# Fitting a nanobody to an acidic, partly aromatic surface

A surface that mixes acidic and nonpolar side chains poses a double problem: a binder must cover the nonpolar groups without stripping water from charges that it cannot pair. The site considered here, on a bacterial DUF433 domain-containing protein, is of this kind. Its helices and adjoining loops place glutamates and an aspartate among tyrosines and small aliphatic residues.

Target sequence: MSDNDLLSRISIDPNICFGKPCIRGHRIWVSLILDYLAGGTTIEEVLEAYPSIEREDVLACIAYGAEMVRDVFVELPLTKKKEASA

Starting nanobody sequence: QVQLVESGGGLVQAGGSLRLSCAASGSISNIIRMGWYRQAPGKERELVAAILFYGSTDYADSVKGRFTISRDNAKNTVYLQMNSLKPEDTAVYYCNFIAEGRIGGRLRLVSYWGKGTPVTVSS

The two are predicted to dock like this:
């Protein structure tokens, strides 16, 4: 599955999950899933606790985390106020 | 060390009823899911019923309409009401809780299992 297919499983909507990244349609924060994994929870354990989501949804959380780290220094504040450039 | 303790199993005639209970021997906080599994001799363990913290339930097709899962959040106890029992319901029934916990300060899911309670349904 391509990274684009996985990332489409993540939503950012100010009216859902307080605007934080979530698994699309499930009101489950990406950060929560990543915290569980970092704490040693397996993907299979996550799927058992949250049976409405799929393995690809968990992989999407990982892919989102990787994407956030990849782009952080590209968006350094040295470029100043993107909205001001309109 | 938290242990889950099942009760209410036993021998019953087909068409009868049993009510299983499961409670923890200690404190478990932040329970996400409570459930019942069963395993007949020579078969794989299967999910029977589960109930999520907010009340959503899920049942195996073979028990829908006959079994009802319920919970008492104040006592951290889960119940399985088993009606219209059939010989094919004969199995050891296991209680399972999934909760959030911290191990070494890190958030994770922790699964707790009971030792099982045998249920025998005679024809």
């Amino acid at each position: 599955m391509s990274d684009n297919d996985l990332l489409s499983r993540i939503s950012i909507d100010p009216n859902i999950c307080f605007g934080k990244p979530c698994i699309r349609g499930h009101r489950i924060w990406v950060s929560l899933i990543l915290d569980y994994l970092a704490g040693g929870t397996t993907i299979e354990e996550v799927l058992e606790a949250y049976p409405s989501i799929e393995r690809e949804d968990v992989l999407a959380c990982i892919a989102y985390g990787a994407e956030m780290v990849r782009d952080v220094f590209v968006e350094l504040p040295l470029t100043k106020k993107k909205e001001a450039s309109a | 060390q938290v242990q889950l303790v099942e009760s209410g199993g036993g021998l019953v005639q087909a068409g009868g009823s049993l009510r299983l209970s499961c409670a923890a021997s200690g404190s478990i906080s932040n329970i996400i899911r409570m459930g019942w599994y069963r395993q007949a001799p020579g078969k794989e363990r299967e999910l029977v019923a589960a109930i999520l913290f907010y009340g959503s339930t899920d049942y195996a097709d073979s028990v829908k309409g006959r079994f009802t899962i319920s919970r008492d959040n104040a006592k951290n106890t889960v119940y399985l009401q088993m009606n219209s029992l059939k010989p094919e319901d004969t199995a050891v029934y296991y209680c399972n809780f999934i909760a959030e916990g911290r191990i070494g300060g890190r958030l994770r899911l922790v699964s707790y299992w009971g030792k099982g309670t045998p249920v025998t349904v005679s024809s």

Every structure and every effect of an edit described here is inferred from a computer model, not measured. Residues are numbered sequentially along each chain, rather than by an antibody scheme. Each variant is made from the working design, the best sequence so far, and is compared with it.

## CDR1 and CDR3 around target Glu48 and Tyr36

The first variant carries Arg33→Ala in CDR1. The arginine lies against target Glu48, forming a salt bridge with its side chain and a hydrogen bond to its backbone. The edit is predicted to be severely damaging, and the model can no longer place the nanobody with confidence. Alanine has neither the reach nor the charge to pair with the glutamate, which probably explains the loss. The starting sequence remains the working design.

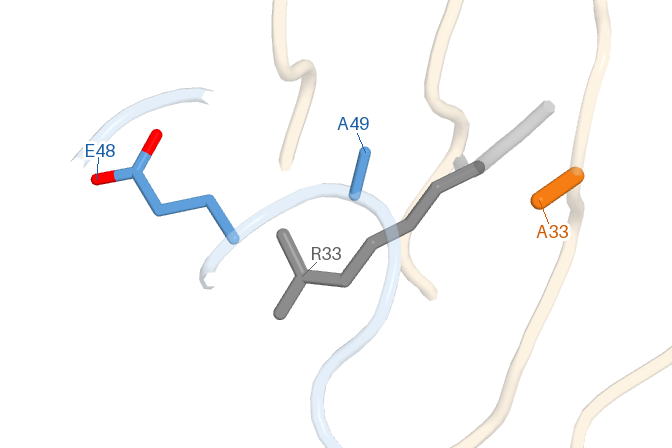
Arg33→Ala beside target Glu48 and Ala49, with the old side chain in gray, the new one in orange and target residues in blue. Dashes in these pictures mark polar contacts in a single prediction; a bond that most other predictions lack is treated as absent in the text.

In CDR3, Ile98→Phe replaces a branched side chain that rests on target Glu48 and Ala49. This variant is expected to be a weaker binder. Phenylalanine touches the same residues, so the contacts alone do not explain the result, although a flat ring may fit the helix less well.

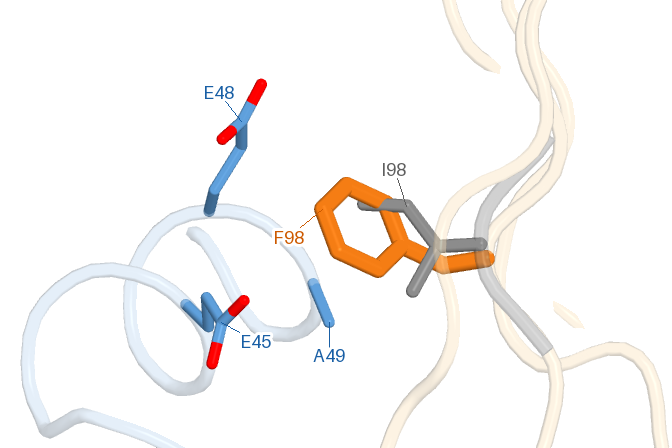
Ile98→Phe with target Glu45, Glu48 and Ala49.

Leu109→Phe puts the same ring farther along CDR3. The leucine nestles among target Tyr36, Thr41 and Val46, while its backbone forms a hydrogen bond to Thr41. The result is a large predicted loss. No reliable arrangement of the complex emerges, suggesting that the space occupied by leucine does not readily accept a larger, more rigid group.

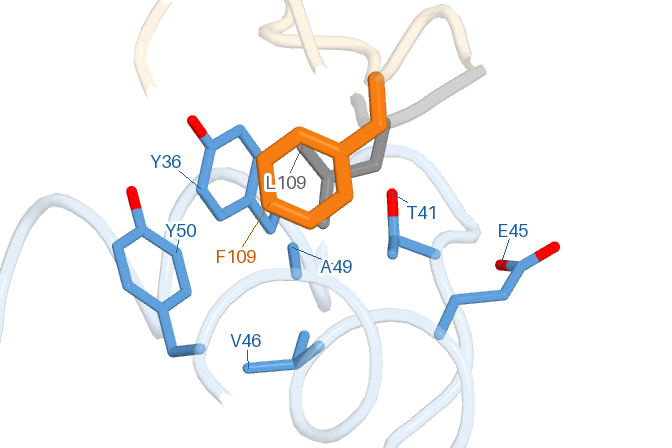
Leu109→Phe among target residues including Tyr36, Thr41 and Val46.

Ile98→Lys brings a positive charge to the position where isoleucine meets target Glu48 and Ala49. By the model, this variant is far less likely to bind, and its position on the target is uncertain. A nearby glutamate does not guarantee a salt bridge. Lysine may instead give up compact nonpolar packing while partly burying its charge.

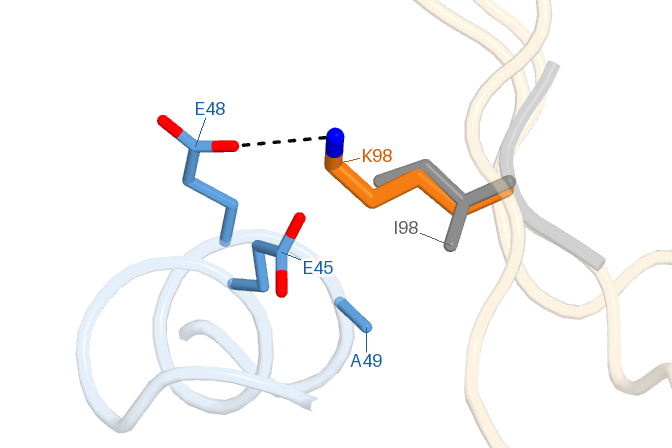
Ile98→Lys with target Glu45, Glu48 and Ala49.

## Along the CDR3 loop

Binder Arg106 lies against target Gly39, and Arg106→Tyr exchanges it for a neutral aromatic residue. The edit is computed to be unfavorable. Tyrosine keeps the Gly39 contact and also reaches target Ala38, so wider contact is not necessarily better contact. One possible cost is the removal of positive charge near an acidic surface.

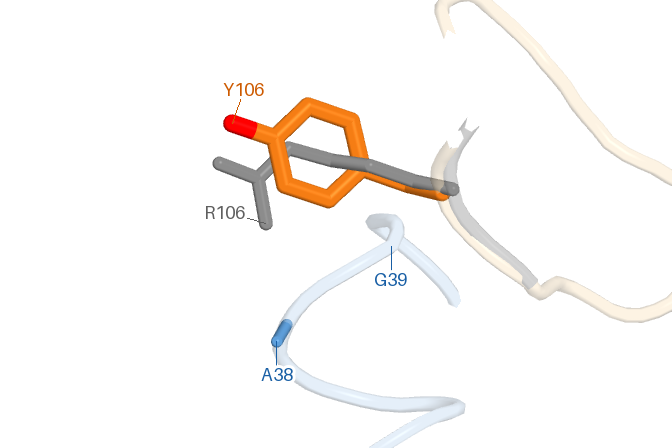
Arg106→Tyr beside target Ala38 and Gly39.

Ile98→Val shortens the side chain that covers target Glu48 and Ala49 by one carbon, while preserving its branching. A predicted loss follows. Valine only grazes Ala49 and no longer rests on Glu48. Taken with the phenylalanine and lysine variants, this suggests that the position needs both the reach and the aliphatic shape of isoleucine.

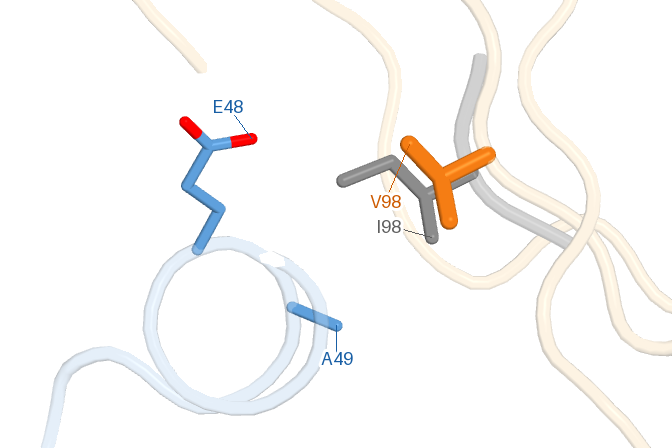
Ile98→Val beside target Glu48 and Ala49.

With Leu109→Asn, an amide of similar size replaces the hydrocarbon between target Tyr36, Thr41 and Val46. The variant is expected to be a much weaker binder, and the model finds no convincing way to dock it. Although asparagine could in principle keep the backbone hydrogen bond to Thr41, its polar side chain is probably costly to bury here.

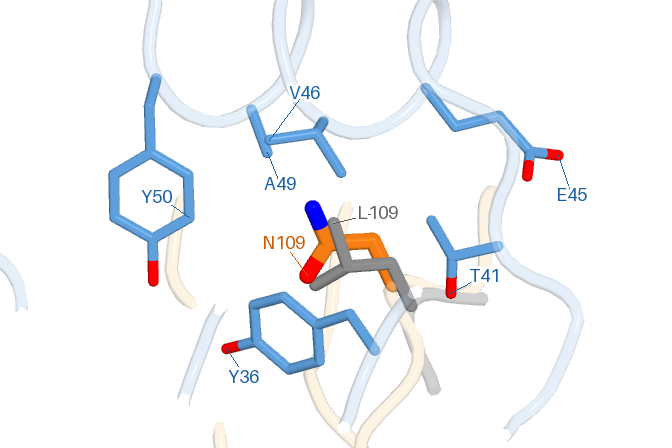
Leu109→Asn laid onto the working design's pose, with target residues including Tyr36, Thr41 and Val46.

Ile103→Gly removes a CDR3 side chain that has no persistent contact with the target. The edit is predicted to be damaging. The glycine brushes target Gly39, and binder Arg106 gains contact with target Ala38, but neither change explains the outcome. Glycine may make the loop more flexible and thus harder to hold in its bound shape.

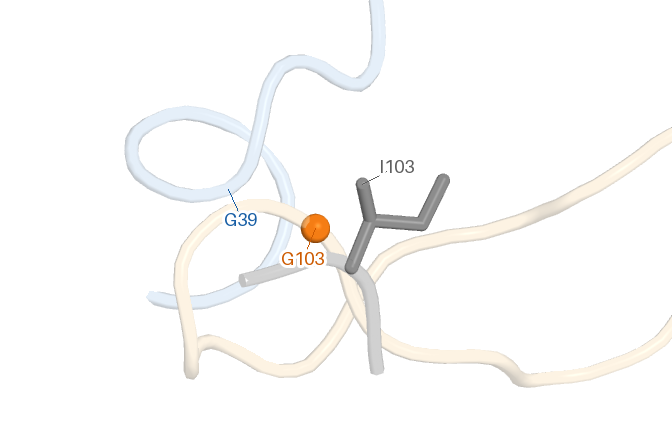
Ile103→Gly near target Gly39.

Leu109→Lys offers a long chain with a charged tip where leucine touches target Tyr36, Thr41 and Val46, not far from Glu45. It is computed to be strongly unfavorable, leaving no dependable bound structure. Aromatic, polar and charged replacements all fare badly here, which points to a requirement for leucine's combination of shape and nonpolar character. The working design is still the starting sequence.

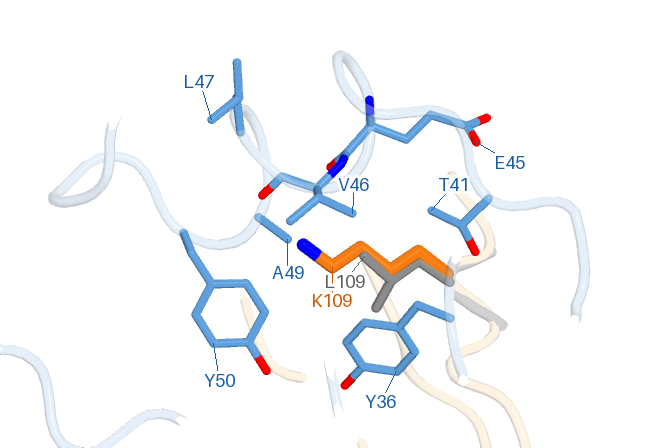
Leu109→Lys laid onto the working design's pose, with target residues including Tyr36, Thr41, Glu45 and Val46.

## CDR2 and the CDR3 segment facing target Tyr36 and Glu45

In CDR2, Tyr54→Asp substitutes a small acidic residue for a ring that makes no steady target contact. This variant is expected to be a stronger binder. Aspartate makes no steady contact either, so the interface offers no direct explanation, though an effect on the shape of CDR2 is possible. Asp54 is carried forward in the working design.

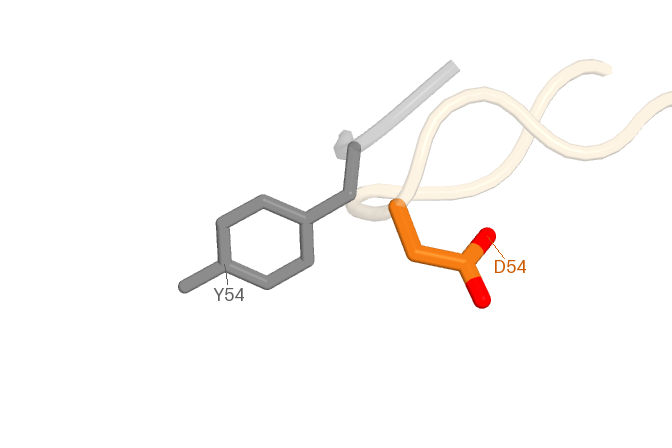
Tyr54→Asp, with no target residue close enough to be drawn.

Arg108→Tyr alters a CDR3 residue that lies over target Gly39 and forms a salt bridge with Glu45. The predicted loss is large, and the nanobody cannot be placed reliably. Tyrosine can offer packing and a hydrogen bond, but no positive charge, so the missing ion pair is a likely cause.

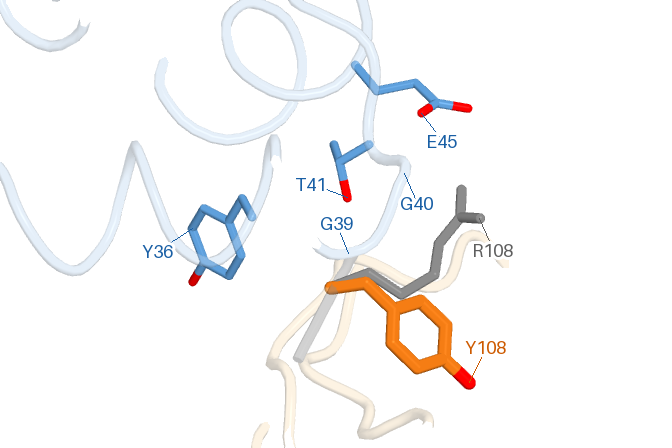
Arg108→Tyr with target Tyr36, Gly39, Gly40, Thr41 and Glu45.

The neighboring edit, Leu107→Pro, replaces a side chain that leans on target Tyr36. The model rates this variant much less likely to bind. Proline touches target Asp35 and Tyr36, and binder Arg106 gains a salt bridge to Asp35. However, binder Arg108 loses both its Gly39 contact and its Glu45 salt bridge, and binder Leu52 parts from target Pro51. Proline's constrained backbone probably reshapes the loop, at a cost that the new ion pair does not repay.

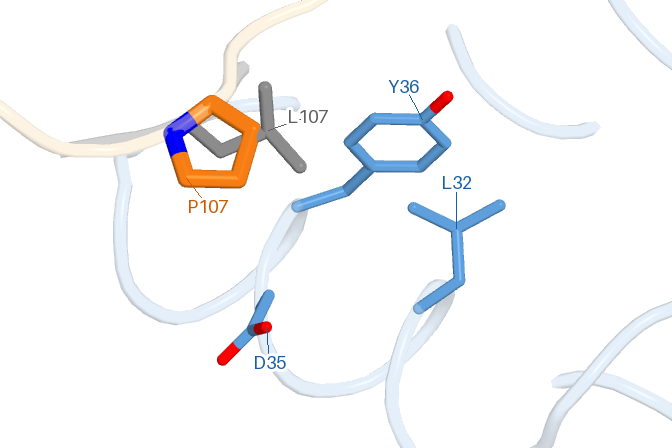
Leu107→Pro with target Leu32, Asp35 and Tyr36.

## CDR1 and CDR2 near target Tyr50

Asn30→Arg lengthens a CDR1 residue that has no lasting contact with the target and makes it positive. The edit is predicted to be advantageous. Arginine makes only glancing contact with target Leu32, Tyr36 and Tyr50, while the hydrogen bond from binder framework Tyr37 to target Glu48 disappears. These changes do not clearly account for the gain, which may owe something to longer-range attraction to the acidic surface. Arg30 joins Asp54 in the working design.

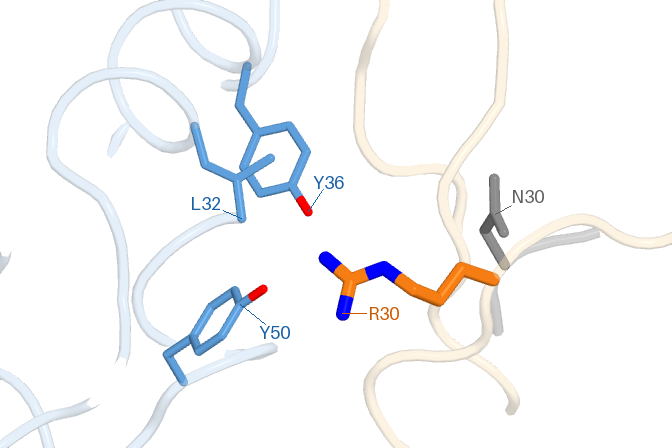
Asn30→Arg with target Leu32, Tyr36 and Tyr50.

Phe53→Tyr adds a hydroxyl to a CDR2 ring that sits against target Tyr50. The edit is predicted to be tolerated, with essentially no change. Tyrosine preserves the Tyr50 contact, and binder Arg33 picks up contact with target Ala49. The ring common to both residues seems to do the work, and the working design keeps Phe53.

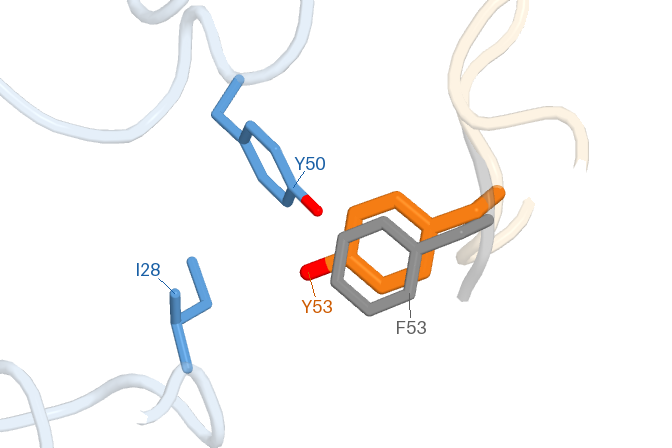
Phe53→Tyr with target Ile28 and Tyr50.

## CDR3 on either side of Glu100

Ala99→Met enlarges a residue that has no steady target contact, although its binder neighbors Ile98 and Glu100 both lie in the interface. The change is computed to be unfavorable. Methionine also finds no lasting partner on the target. Elsewhere, binder Arg33 gains contact with target Ala49 as binder Ile32 loses it, and binder Leu109 regains a contact with target Val46 that had lapsed in the working design. The added bulk may shift how the loops sit together. Ala99 is retained.

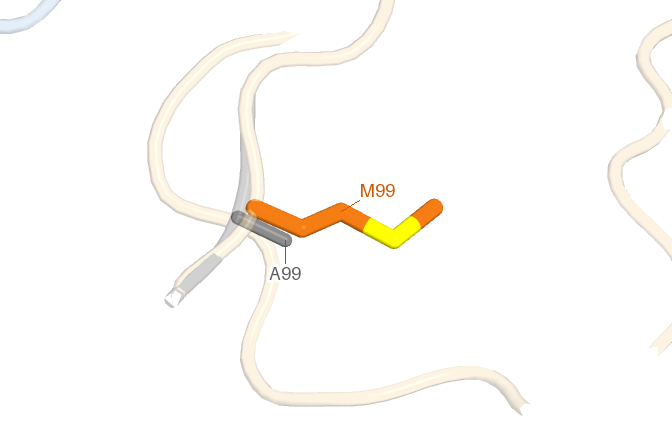
Ala99→Met, with no target residue near enough to be shown.

Gly101→Ala adds a methyl group at another position without a persistent target contact. By the model, the variant is about as likely to bind as the working design. Alanine likewise makes no steady contact, and the loop appears to have room for it. The edit is not carried forward.

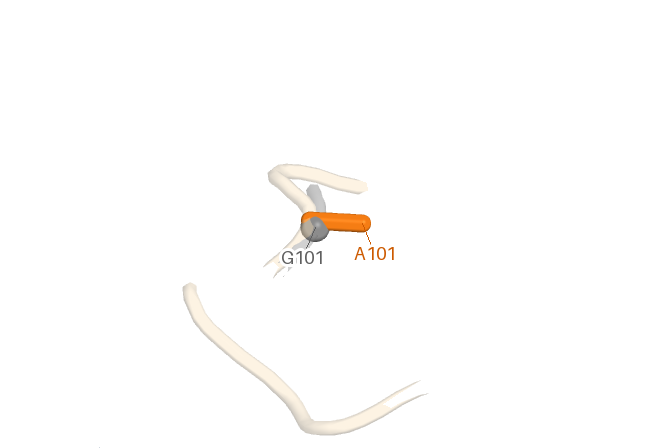
Gly101→Ala, with no target residue close enough to appear.

## The interface as a whole

The best design overall carries Asn30→Arg/Tyr54→Asp. It is expected to be a much stronger binder than the starting nanobody, although its interface is predicted with only moderate confidence.

Final sequence: QVQLVESGGGLVQAGGSLRLSCAASGSISRIIRMGWYRQAPGKERELVAAILFDGSTDYADSVKGRFTISRDNAKNTVYLQMNSLKPEDTAVYYCNFIAEGRIGGRLRLVSYWGKGTPVTVSS

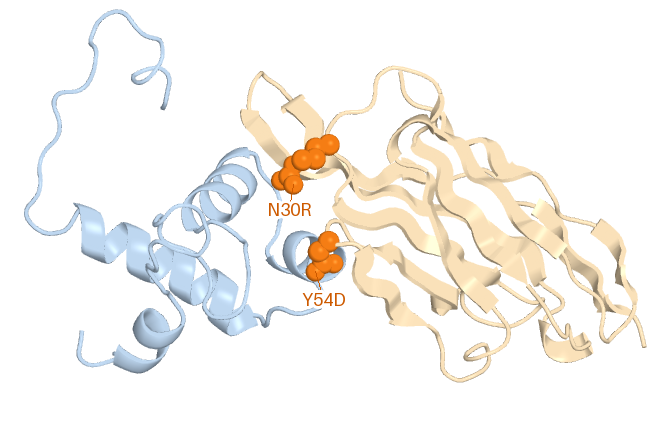
The whole final complex, with the target in pale blue, the binder in pale orange and the side chains of Arg30 and Asp54 as orange spheres.

The predictions favor a binder whose CDR3 combines closely fitted aliphatic side chains with well-placed polar groups. Binder Ile98 covers target Glu48 and Ala49, while binder Leu109 fits against target Tyr36 and Thr41 and makes a backbone hydrogen bond to the latter. Target Tyr36 also receives packing from binder Leu107 and a hydrogen bond from binder Glu100. Arginine is preferred over tyrosine at binder position 106, and especially at 108, where it pairs with target Glu45.

Outside CDR3, binder Ile32, Leu52 and Phe53 provide nonpolar cover for the target stretch from Ala49 to Pro51, with tyrosine serving about equally at position 53. Binder Arg33 is strongly favored over alanine, even though its initial pairing with target Glu48 is not among the steady contacts of the final model. At the margins, the predictions favor arginine at binder position 30 and aspartate at 54, neither of which makes firm contact.

The edits to avoid, by the model, are those that change the size or polarity of binder Ile98 or Leu109, remove the charge of Arg33 or Arg108, or risk disturbing CDR3 with proline at 107, glycine at 103 or a residue as large as methionine at 99.